# Mutating an antibody Fv against PqqD

The target is coenzyme PQQ synthesis protein D (PqqD) from Spirochaetota, possibly a single domain of it.

Target sequence: MIKLHSGLGLSEIDGETVILDSRSGRYYALNGTGSRMLALVLEKGSVAAMLEAMSAEYDVPEDVLAKDWDTLRKELSSRNLLESGA

The binder is an antibody Fv, with each chain numbered sequentially rather than by an antibody scheme.

Starting design: VH: QVQLVESGGGVVQPGRSLRLSCAASGFISQFGASHWVRQAPGKGLEWVAVILYDGSIKYYADSVKGRFTISRDNSKNTLYLQMNSLRAEDTAVYYCARQLPEYIGGDDPNFIWGQGTMVTVSS VL: DIQMTQSPSTLSASVGDRVTITCRASQSINSDLAWYQQKPGKAPKLLIYKASILKSGVPLRFSGSGSGTEFTLTISSLQPDDFATYYCQQDNIALTFGQGTKVEIK

Backbone model:
Amino acid sequence: MIKLHSGLGLSEIDGETVILDSRSGRYYALNGTGSRMLALVLEKGSVAAMLEAMSAEYDVPEDVLAKDWDTLRKELSSRNLLESGA
Amino acid sequence: QVQLVESGGGVVQPGRSLRLSCAASGFISQFGASHWVRQAPGKGLEWVAVILYDGSIKYYADSVKGRFTISRDNSKNTLYLQMNSLRAEDTAVYYCARQLPEYIGGDDPNFIWGQGTMVTVSS
Amino acid sequence: DIQMTQSPSTLSASVGDRVTITCRASQSINSDLAWYQQKPGKAPKLLIYKASILKSGVPLRFSGSGSGTEFTLTISSLQPDDFATYYCQQDNIALTFGQGTKVEIK
Repeated sequence: MIKLHSGLGLSEIDGETVILDSRSGRYYALNGTGSRMLALVLEKGSVAAMLEAMSAEYDVPEDVLAKDWDTLRKELSSRNLLESGA
Repeated sequence: QVQLVESGGGVVQPGRSLRLSCAASGFISQFGASHWVRQAPGKGLEWVAVILYDGSIKYYADSVKGRFTISRDNSKNTLYLQMNSLRAEDTAVYYCARQLPEYIGGDDPNFIWGQGTMVTVSS
Repeated sequence: DIQMTQSPSTLSASVGDRVTITCRASQSINSDLAWYQQKPGKAPKLLIYKASILKSGVPLRFSGSGSGTEFTLTISSLQPDDFATYYCQQDNIALTFGQGTKVEIK
């Protein structure tokens, strides 16, 4: 299960997600499919459900989207934006 | 291609007010933070104030709290600094700066700086 | 509030010299530090962010290092274009600058 660190504030506008990390005051942004992937994984509560929804929405195989998600997840983790043990 | 242009500087007496404006020429992302940074003649850079893109958070340097107000008009993509009760030590070039967010998987972080507008407070 | 202290305040050097400028933060800022170059009458120019990452287009003779409370900017072989004032800056929502280091021709 993927969970964002509780110290984050999220906003969405024009297909982009802005993440404010209140711990550091740093700003991050996600655009396009990255923003949509994050929104869906948080809404649906599972990576598998997000991948299925993304595959249908974008007409892209789930295995391609899974690689994209793994890349995004690693970038979120490297910035300490994910809860540990998730 | 995108430029920030400050205006509204000038010479004023202590205790007076000025309003600075910073307009963007060209398209820039709505996101990020907007800052005022000043530099007194012969001195270093001093951060003055910040406002987030949606106006939800504003912070001020201690030296200007209660006297200066940062604001933003999103429909005009314009940043403002209302400066009240001006003092001689407020004499400086005032820069506006736009801090873009770090795009995860994207380009380098960047600041877009204006050219500055001079404020002189003297009797 | 975090204080950023640079040393030295002024540095005299010749073309070709290796130049090192130090910045200390009053509290740990991890790697959230940027270095700027400013020439008279111009706005500051970002050189390095996240303590050690060179901004695109900045010459490779510039490098940054450090984390926590102590950081350095190094110019490996000073060029004529490098005579300027350098600022460290806490890369946070409230931008805190060091007082600057002026690099002058010897």

The target site takes in strand residues I13, E16, V18, L20 and G25 to L30, loop residues S22 to S24, N31, N80 and L81, and helical residues L72, E75, S78 and R79. Every structure and every change in binding described here is predicted, not measured. Each variant is built on the current lead and compared with it. The first lead is the starting design, which has no reliably predicted position on the target.

Variant 1. Heavy-chain Q30V (CDR-H1) and E102W (CDR-H3) are combined with light-chain D32Q (CDR-L1). None of the old residues has a known target partner. Under these mutations, binding is predicted to be worse. The Fv still finds no definite position, so contacts cannot explain the decline.

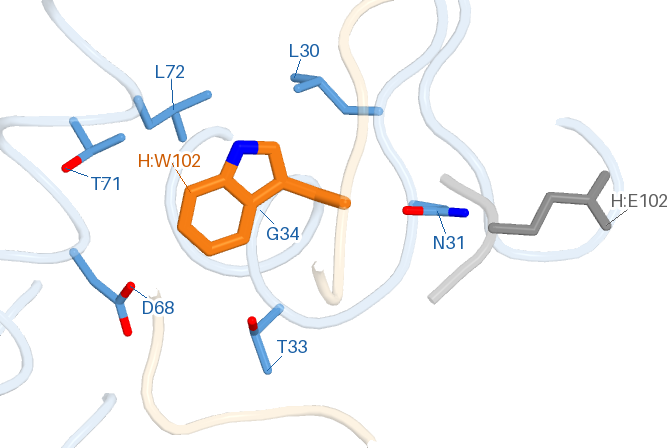
Heavy-chain E102W near target L30, N31 and L72, with the old binder laid onto the new pose; close-ups show the old side chain gray, the new one orange and target residues blue. Throughout, dashed lines are the polar contacts of just the one model drawn; the text follows the consensus of the predictions, so the two can differ.

Variant 2. The mutations are heavy-chain L52W in CDR-H2 and P101E and Y103S in CDR-H3, again at positions without established contacts. Assuming the binder acquires them, the complex is expected to be less stable. The placement stays uncertain, and the added bulk, added charge and lost ring cannot be judged separately.

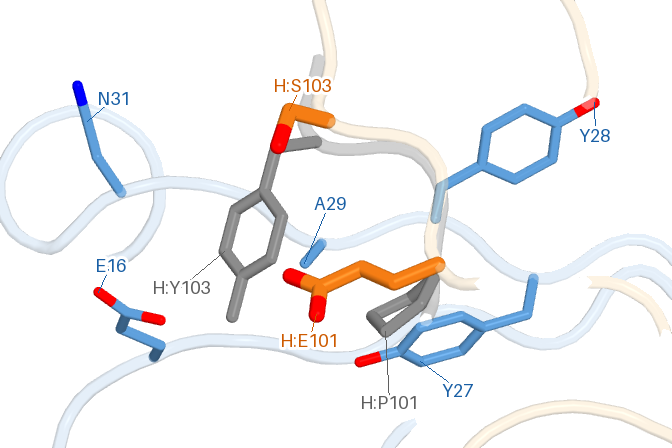
Heavy-chain P101E and Y103S with target E16, Y27, Y28, A29 and N31.

Variant 3. Heavy-chain P101E and E102N shift a negative charge one place along CDR-H3, while light-chain D32S removes another. The original residues have no dependable contacts. Interaction with the target is predicted to be disfavoured, and no clear binding mode emerges to say why.

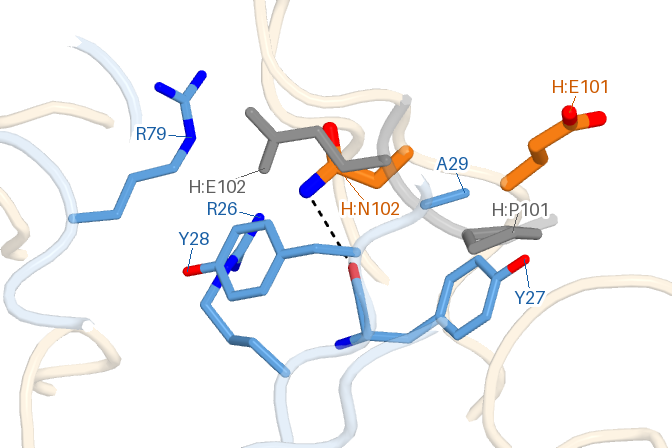
Heavy-chain E102N and P101E with target R26 to A29 and R79.

Variant 4. Heavy-chain L52V shortens a CDR-H2 side chain, and E102N and G105N put amides into CDR-H3, all where contacts are unknown. For this variant, the computed strength of binding shrinks. The docking remains unresolved, and the starting design is still the current lead.

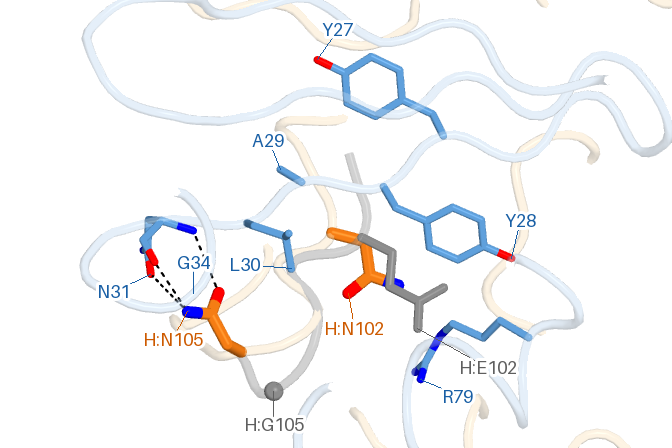
Heavy-chain E102N and G105N with target Y27 to N31 and R79.

Variant 5. Light-chain D91E lengthens an acidic CDR-L3 side chain that has no assigned partner. For binding to the target, the mutation is predicted to be beneficial, and it is kept. The Fv now takes a defined position, with light-chain E91 grazing target R26. The extra methylene may bring the carboxylate nearer the arginine, though so light a contact is only a partial explanation.

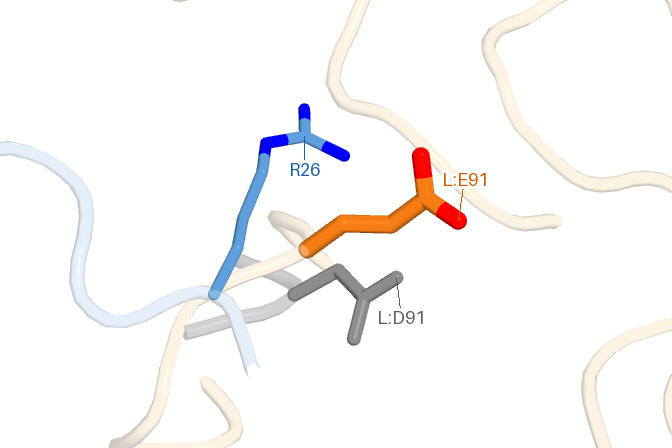
Light-chain D91E with target R26.

Variant 6. Heavy-chain P101L replaces a CDR-H3 proline lying against target Y27, Y28 and A29. The modelled interface is likely better than that of the current lead, so the mutation is carried forward. Leucine covers the same residues. Heavy-chain Q99 now meets target R26, heavy-chain Y103 meets target L30 and light-chain I93 meets target S24, while heavy-chain Y53 leaves target I13. Leucine probably suits this aromatic stretch because it stays hydrophobic while freeing the backbone from the proline ring.

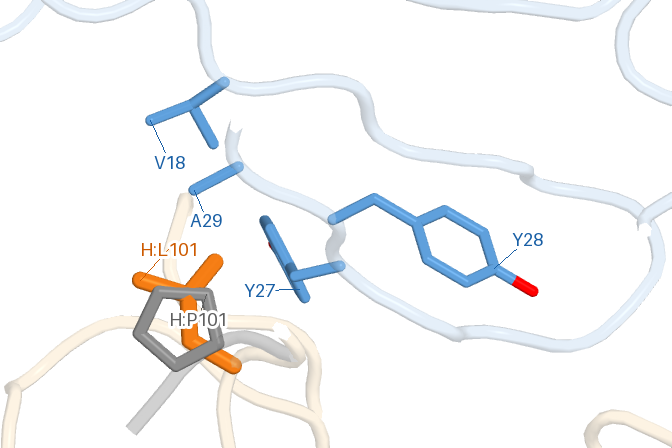
Heavy-chain P101L with target V18, Y27, Y28 and A29.

Variant 7. Heavy-chain A33G removes a CDR-H1 methyl group that just brushes target G25 and Y27. Under A33G, predicted binding is far worse. Glycine keeps only a faint contact with target Y27, and heavy-chain Y103 comes away from target L30. These losses seem too small for the effect; glycine may also loosen the loop.

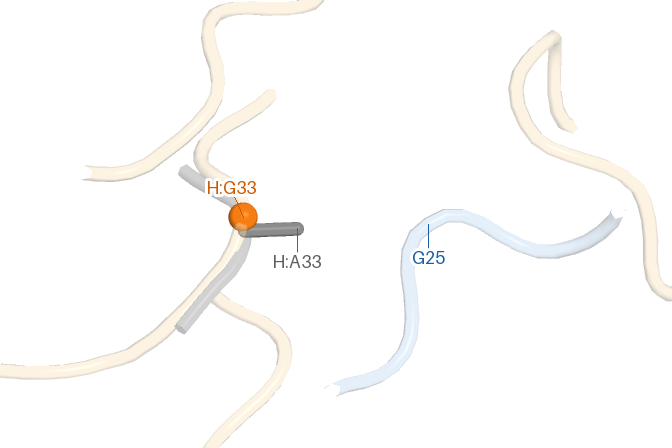
Heavy-chain A33G with target G25.

Variant 8. Light-chain I93N changes a CDR-L3 residue that rests on target S24 and G25. With asparagine there, the complex is expected to be much less stable. The Fv loses its defined position. A branched hydrocarbon may cover this turn of the target, or support its own loop, in a way that a polar amide cannot.

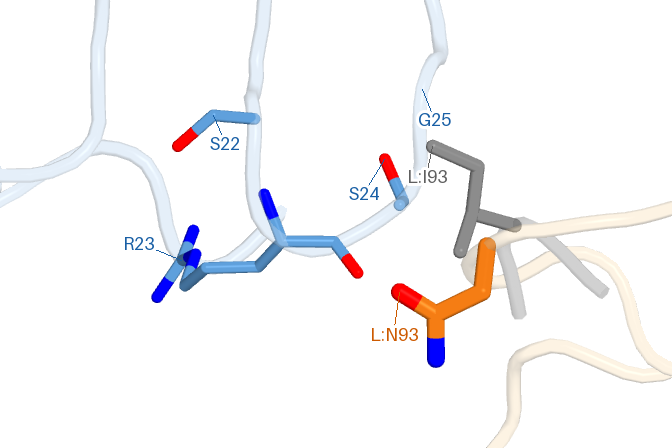
Light-chain I93N with target S22 to G25.

Variant 9. Heavy-chain L52S and L100E come with light-chain N92L. Heavy-chain L52 lies against target L20 and Y27, heavy-chain L100 skims target Y27, and light-chain N92 skims target R23 and S24. Under this variant, interaction is predicted to be favoured, and all three mutations are kept. Heavy-chain S52 retains target Y27, heavy-chain E100 still only skims it, and light-chain L92 settles on target N80. Heavy-chain I57 gains target S22 and G25, and heavy-chain Y59 hydrogen-bonds to the target S22 backbone, while light-chain I93 leaves target S24 and G25. The small serine may let CDR-H2 approach more closely, but its contribution is not isolated.

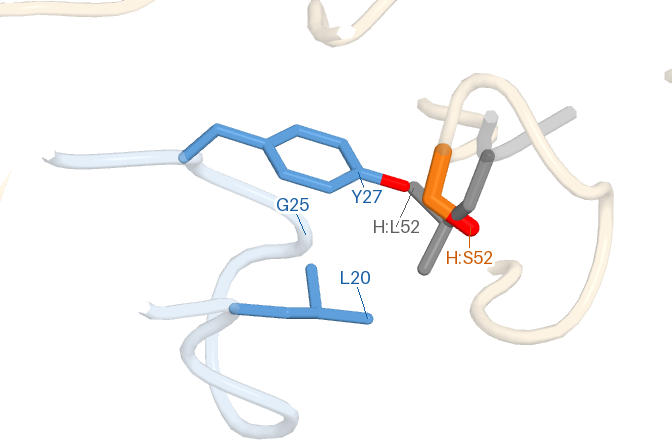
Heavy-chain L52S with target L20, G25 and Y27.

Variant 10. Heavy-chain I57L and E102V are joined by light-chain D32V. Heavy-chain I57 covers target L20, S22 and G25. Heavy-chain E102 forms salt bridges with target R26 and R79, leans on Y28, and pairs its backbone with Y27 and A29. Light-chain D32 has no steady partner. The predicted strength of binding shrinks sharply, and the Fv can no longer be placed reliably. Either the lost charges or the altered branching at heavy-chain 57 could be responsible.

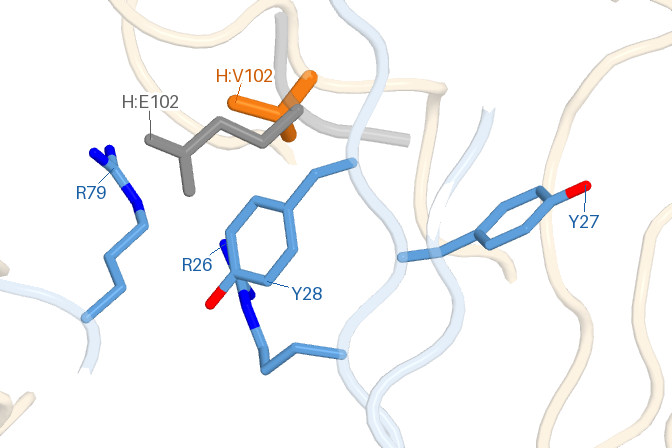
Heavy-chain E102V with target R26, Y27, Y28 and R79.

Variant 11. Light-chain A94L enlarges a CDR-L3 residue that makes no lasting target contact. The mutation is computed to benefit binding and joins the current lead. Leucine reaches target S24, which heavy-chain Y59 gives up, and the light-chain E91 backbone gains a hydrogen bond to target R26. The longer side chain probably spans a gap that alanine leaves open.

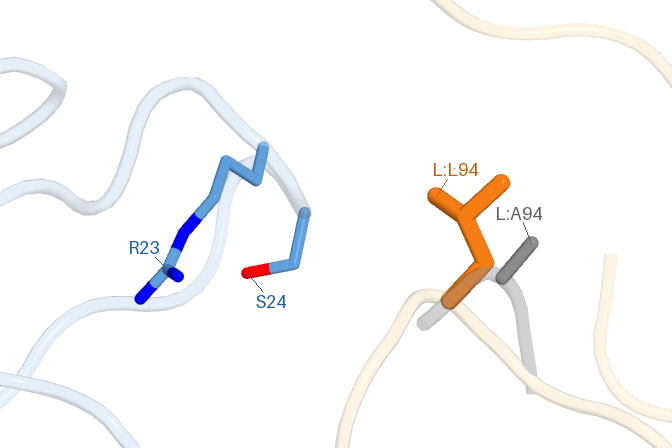
Light-chain A94L with target R23 and S24.

Variant 12. Heavy-chain Q99A and E102V accompany light-chain D32V. Heavy-chain Q99 rests on target R26, heavy-chain E102 has its salt bridges and backbone pairing, and light-chain D32 now grazes target R26, S78 and R79. The modelled interface is likely better than the current lead's, and all three are adopted. Heavy-chain V102 keeps the backbone pairing and lies on target R26 and Y28, heavy-chain A99 hardly reaches target R26, and light-chain V32 rests on target R79. New salt bridges join heavy-chain D108 to target R79 and light-chain K50 to target E75, and the heavy-chain E100 backbone bonds to target R26. Heavy-chain Y53 loses its hold on target Y27, and heavy-chain Y59 on target R23.

Both valines also occur in variant 10, so the salt bridges of heavy-chain E102 appear replaceable. Suspicion for that earlier loss shifts to heavy-chain I57L, although heavy-chain Q99A and light-chain A94L also distinguish the two designs.

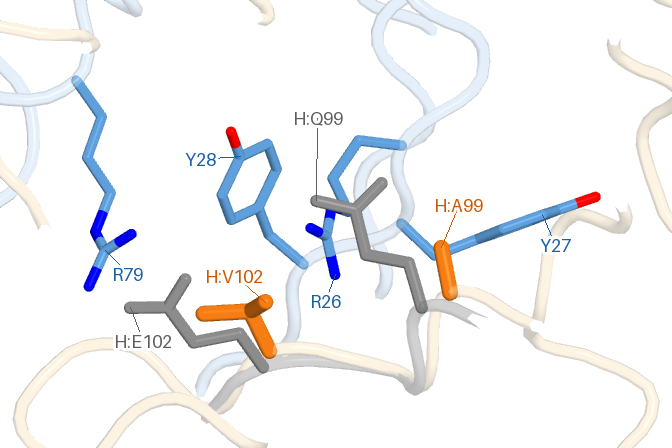
Heavy-chain E102V and Q99A with target R26, Y27, Y28 and R79.

Variant 13. The mutations are heavy-chain S52W and Y59K and light-chain L94Y. Heavy-chain S52 touches target Y27, heavy-chain Y59 rests on target S22 and bonds to its backbone, and light-chain L94 now shares a backbone hydrogen bond with target R23. Under these changes, binding is predicted to be far worse, with no dependable placement. Two new rings may crowd this end of the site, and lysine may be repelled by target R23.

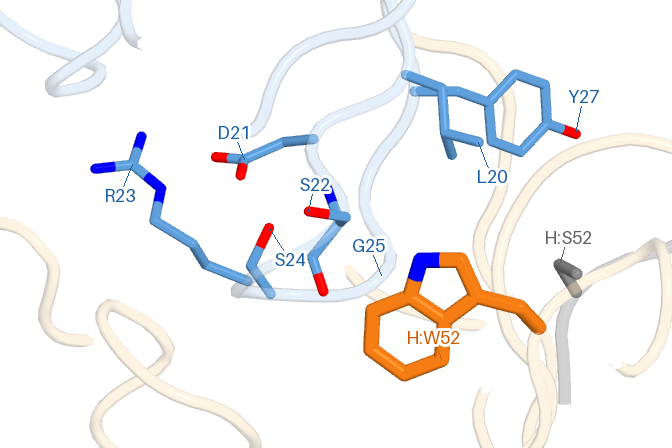
Heavy-chain S52W with target L20 to G25 and Y27.

Variant 14. Heavy-chain Y53S, I57V and I104F are made together. Y53 brushes target Y27, I57 covers target L20, S22 and G25, and I104 lies against target Y28, L30 and E75 while pairing its backbone with target A29. Assuming the binder acquires all three, the complex is expected to be much less stable. The Fv docks differently: heavy-chain S53 hydrogen-bonds to target K67, D68 and T71, heavy-chain V57 meets target D63, V64 and K67, and heavy-chain F104 keeps only target Y28. The original fit may depend on the shapes of the isoleucines, though neither is changed alone.

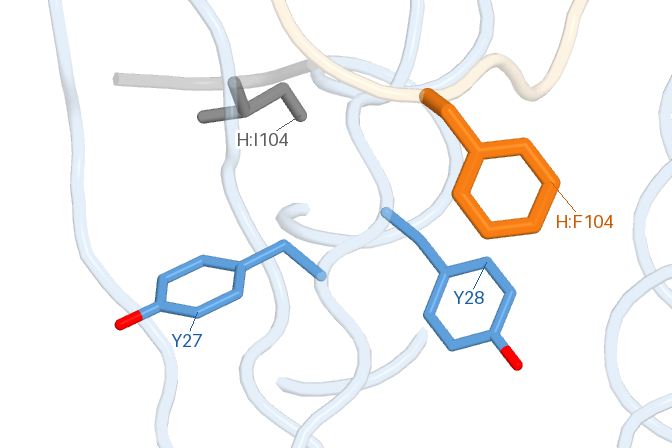
Heavy-chain I104F with target Y27 and Y28, the old binder laid onto the new pose.

Variant 15. Heavy-chain S52D and Y59I come with light-chain S31N. Heavy-chain S52 touches target Y27, heavy-chain Y59 bonds to target S22, and light-chain S31 grazes target S78. Interaction is predicted to be disfavoured. Heavy-chain D52 only skims target L20, G25 and Y27, heavy-chain I59 moves to target S24, and light-chain N31 still grazes target S78. Contacts appear at target L30, L76 and S78, but light-chain L94 loses its bond to target R23. Plausible costs are a charge beside hydrophobic residues and the missing tyrosine hydroxyl.

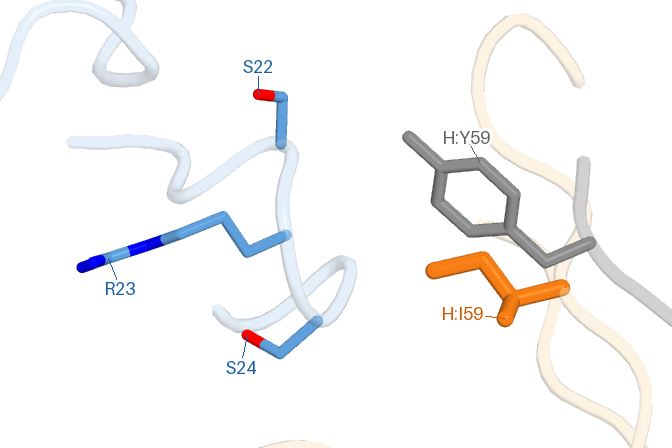
Heavy-chain Y59I with target S22, R23 and S24.

Variant 16. Heavy-chain D108R reverses the charge of the CDR-H3 residue that forms a salt bridge with target R79. For this variant, the computed strength of binding falls steeply. The new arginine sits near target R26 and R79, and heavy-chain E100 and V102 both lose target R26. Repulsion in place of attraction is the likely cause, outweighing new contacts at target R23, S24 and S78.

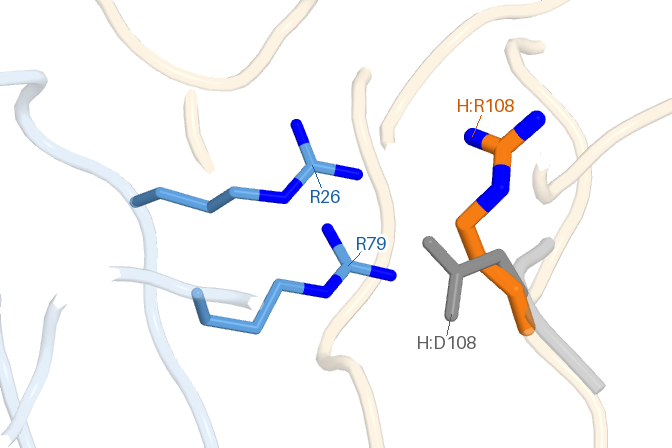
Heavy-chain D108R with target R26 and R79.

Variant 17. Heavy-chain G32S adds a small side chain to a CDR-H1 residue that just reaches target Y27. For binding, the mutation is predicted to be about inconsequential, and it is not kept. Serine touches target Y27 just as lightly, while the heavy-chain Y53 backbone bonds to that tyrosine and heavy-chain A99 meets target R26. There seems to be room for serine but little reward.

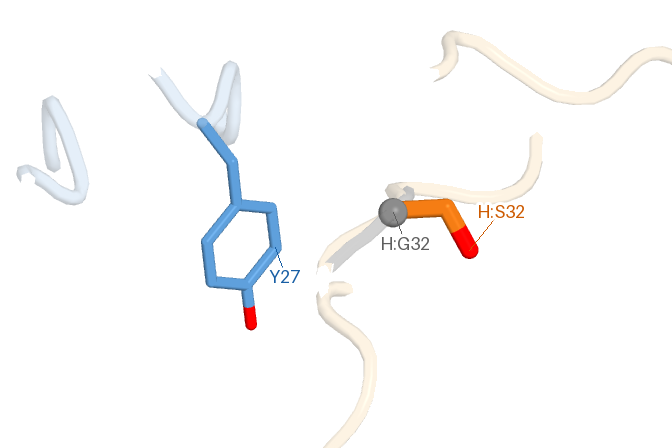
Heavy-chain G32S with target Y27.

Variant 18. Light-chain I93Y replaces an isoleucine that by now only brushes target R23. The modelled interface is likely worse than that of the current lead. Tyrosine lies against target R23 and N80 and hydrogen-bonds to both, but heavy-chain E100 and V102 lose target R26, and light-chain K50 comes off target R79. The ring may gain its peripheral contacts by disturbing central ones.

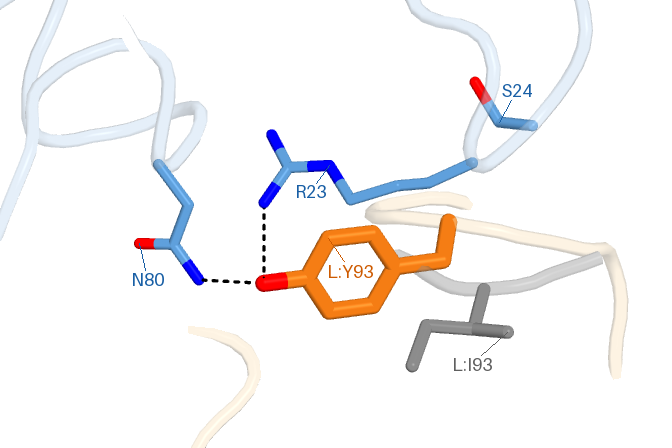
Light-chain I93Y with target R23, S24 and N80.

The best design overall is variant 12, which has a confidently modelled interface and is predicted to bind far better than the start. It carries heavy-chain L52S, Q99A, L100E, P101L and E102V, and light-chain D32V, D91E, N92L and A94L.

Final design: VH: QVQLVESGGGVVQPGRSLRLSCAASGFISQFGASHWVRQAPGKGLEWVAVISYDGSIKYYADSVKGRFTISRDNSKNTLYLQMNSLRAEDTAVYYCARAELVYIGGDDPNFIWGQGTMVTVSS VL: DIQMTQSPSTLSASVGDRVTITCRASQSINSVLAWYQQKPGKAPKLLIYKASILKSGVPLRFSGSGSGTEFTLTISSLQPDDFATYYCQQELILLTFGQGTKVEIK

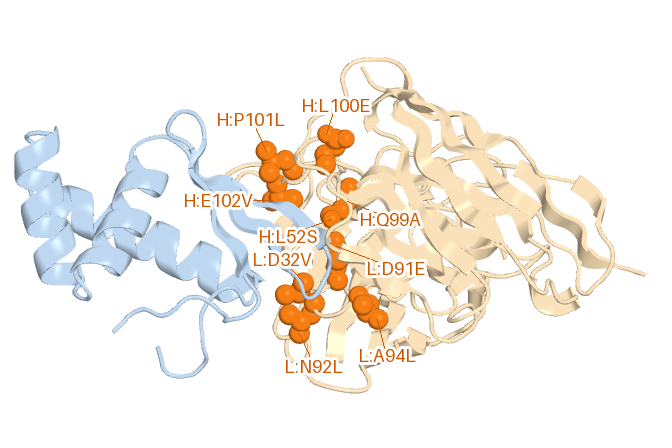
The final complex, with the target pale blue, the binder pale orange and side chains that differ from the start as orange spheres.

The predictions favour a CDR-H3 that runs along the target strand, with the backbones of heavy-chain 102 and 104 bonded to target Y27 and A29. Aliphatic side chains suit this stretch: heavy-chain L101, V102 and I104 together cover target R26 to L30. Beside them, heavy-chain Y103 hydrogen-bonds to target E16 and heavy-chain F31 covers target I13, V18 and Y27, although neither is tested alone.

The models also favour complementary charges, with light-chain E91 at target R26, heavy-chain D108 at target R79 and light-chain K50 at target E75. Around target L20 to G25, they favour a small neutral residue at heavy-chain 52, isoleucine at heavy-chain 57, tyrosine at heavy-chain 59 and leucine at light-chain 94, though only the last is supported by a single mutation.

The clearest things to avoid, on these predictions, are a positive charge at heavy-chain 108, glycine at heavy-chain 33, and asparagine or tyrosine in place of light-chain I93. New contacts at the rim do not appear to repay a weakened hold on target R26, R79 and the central strand.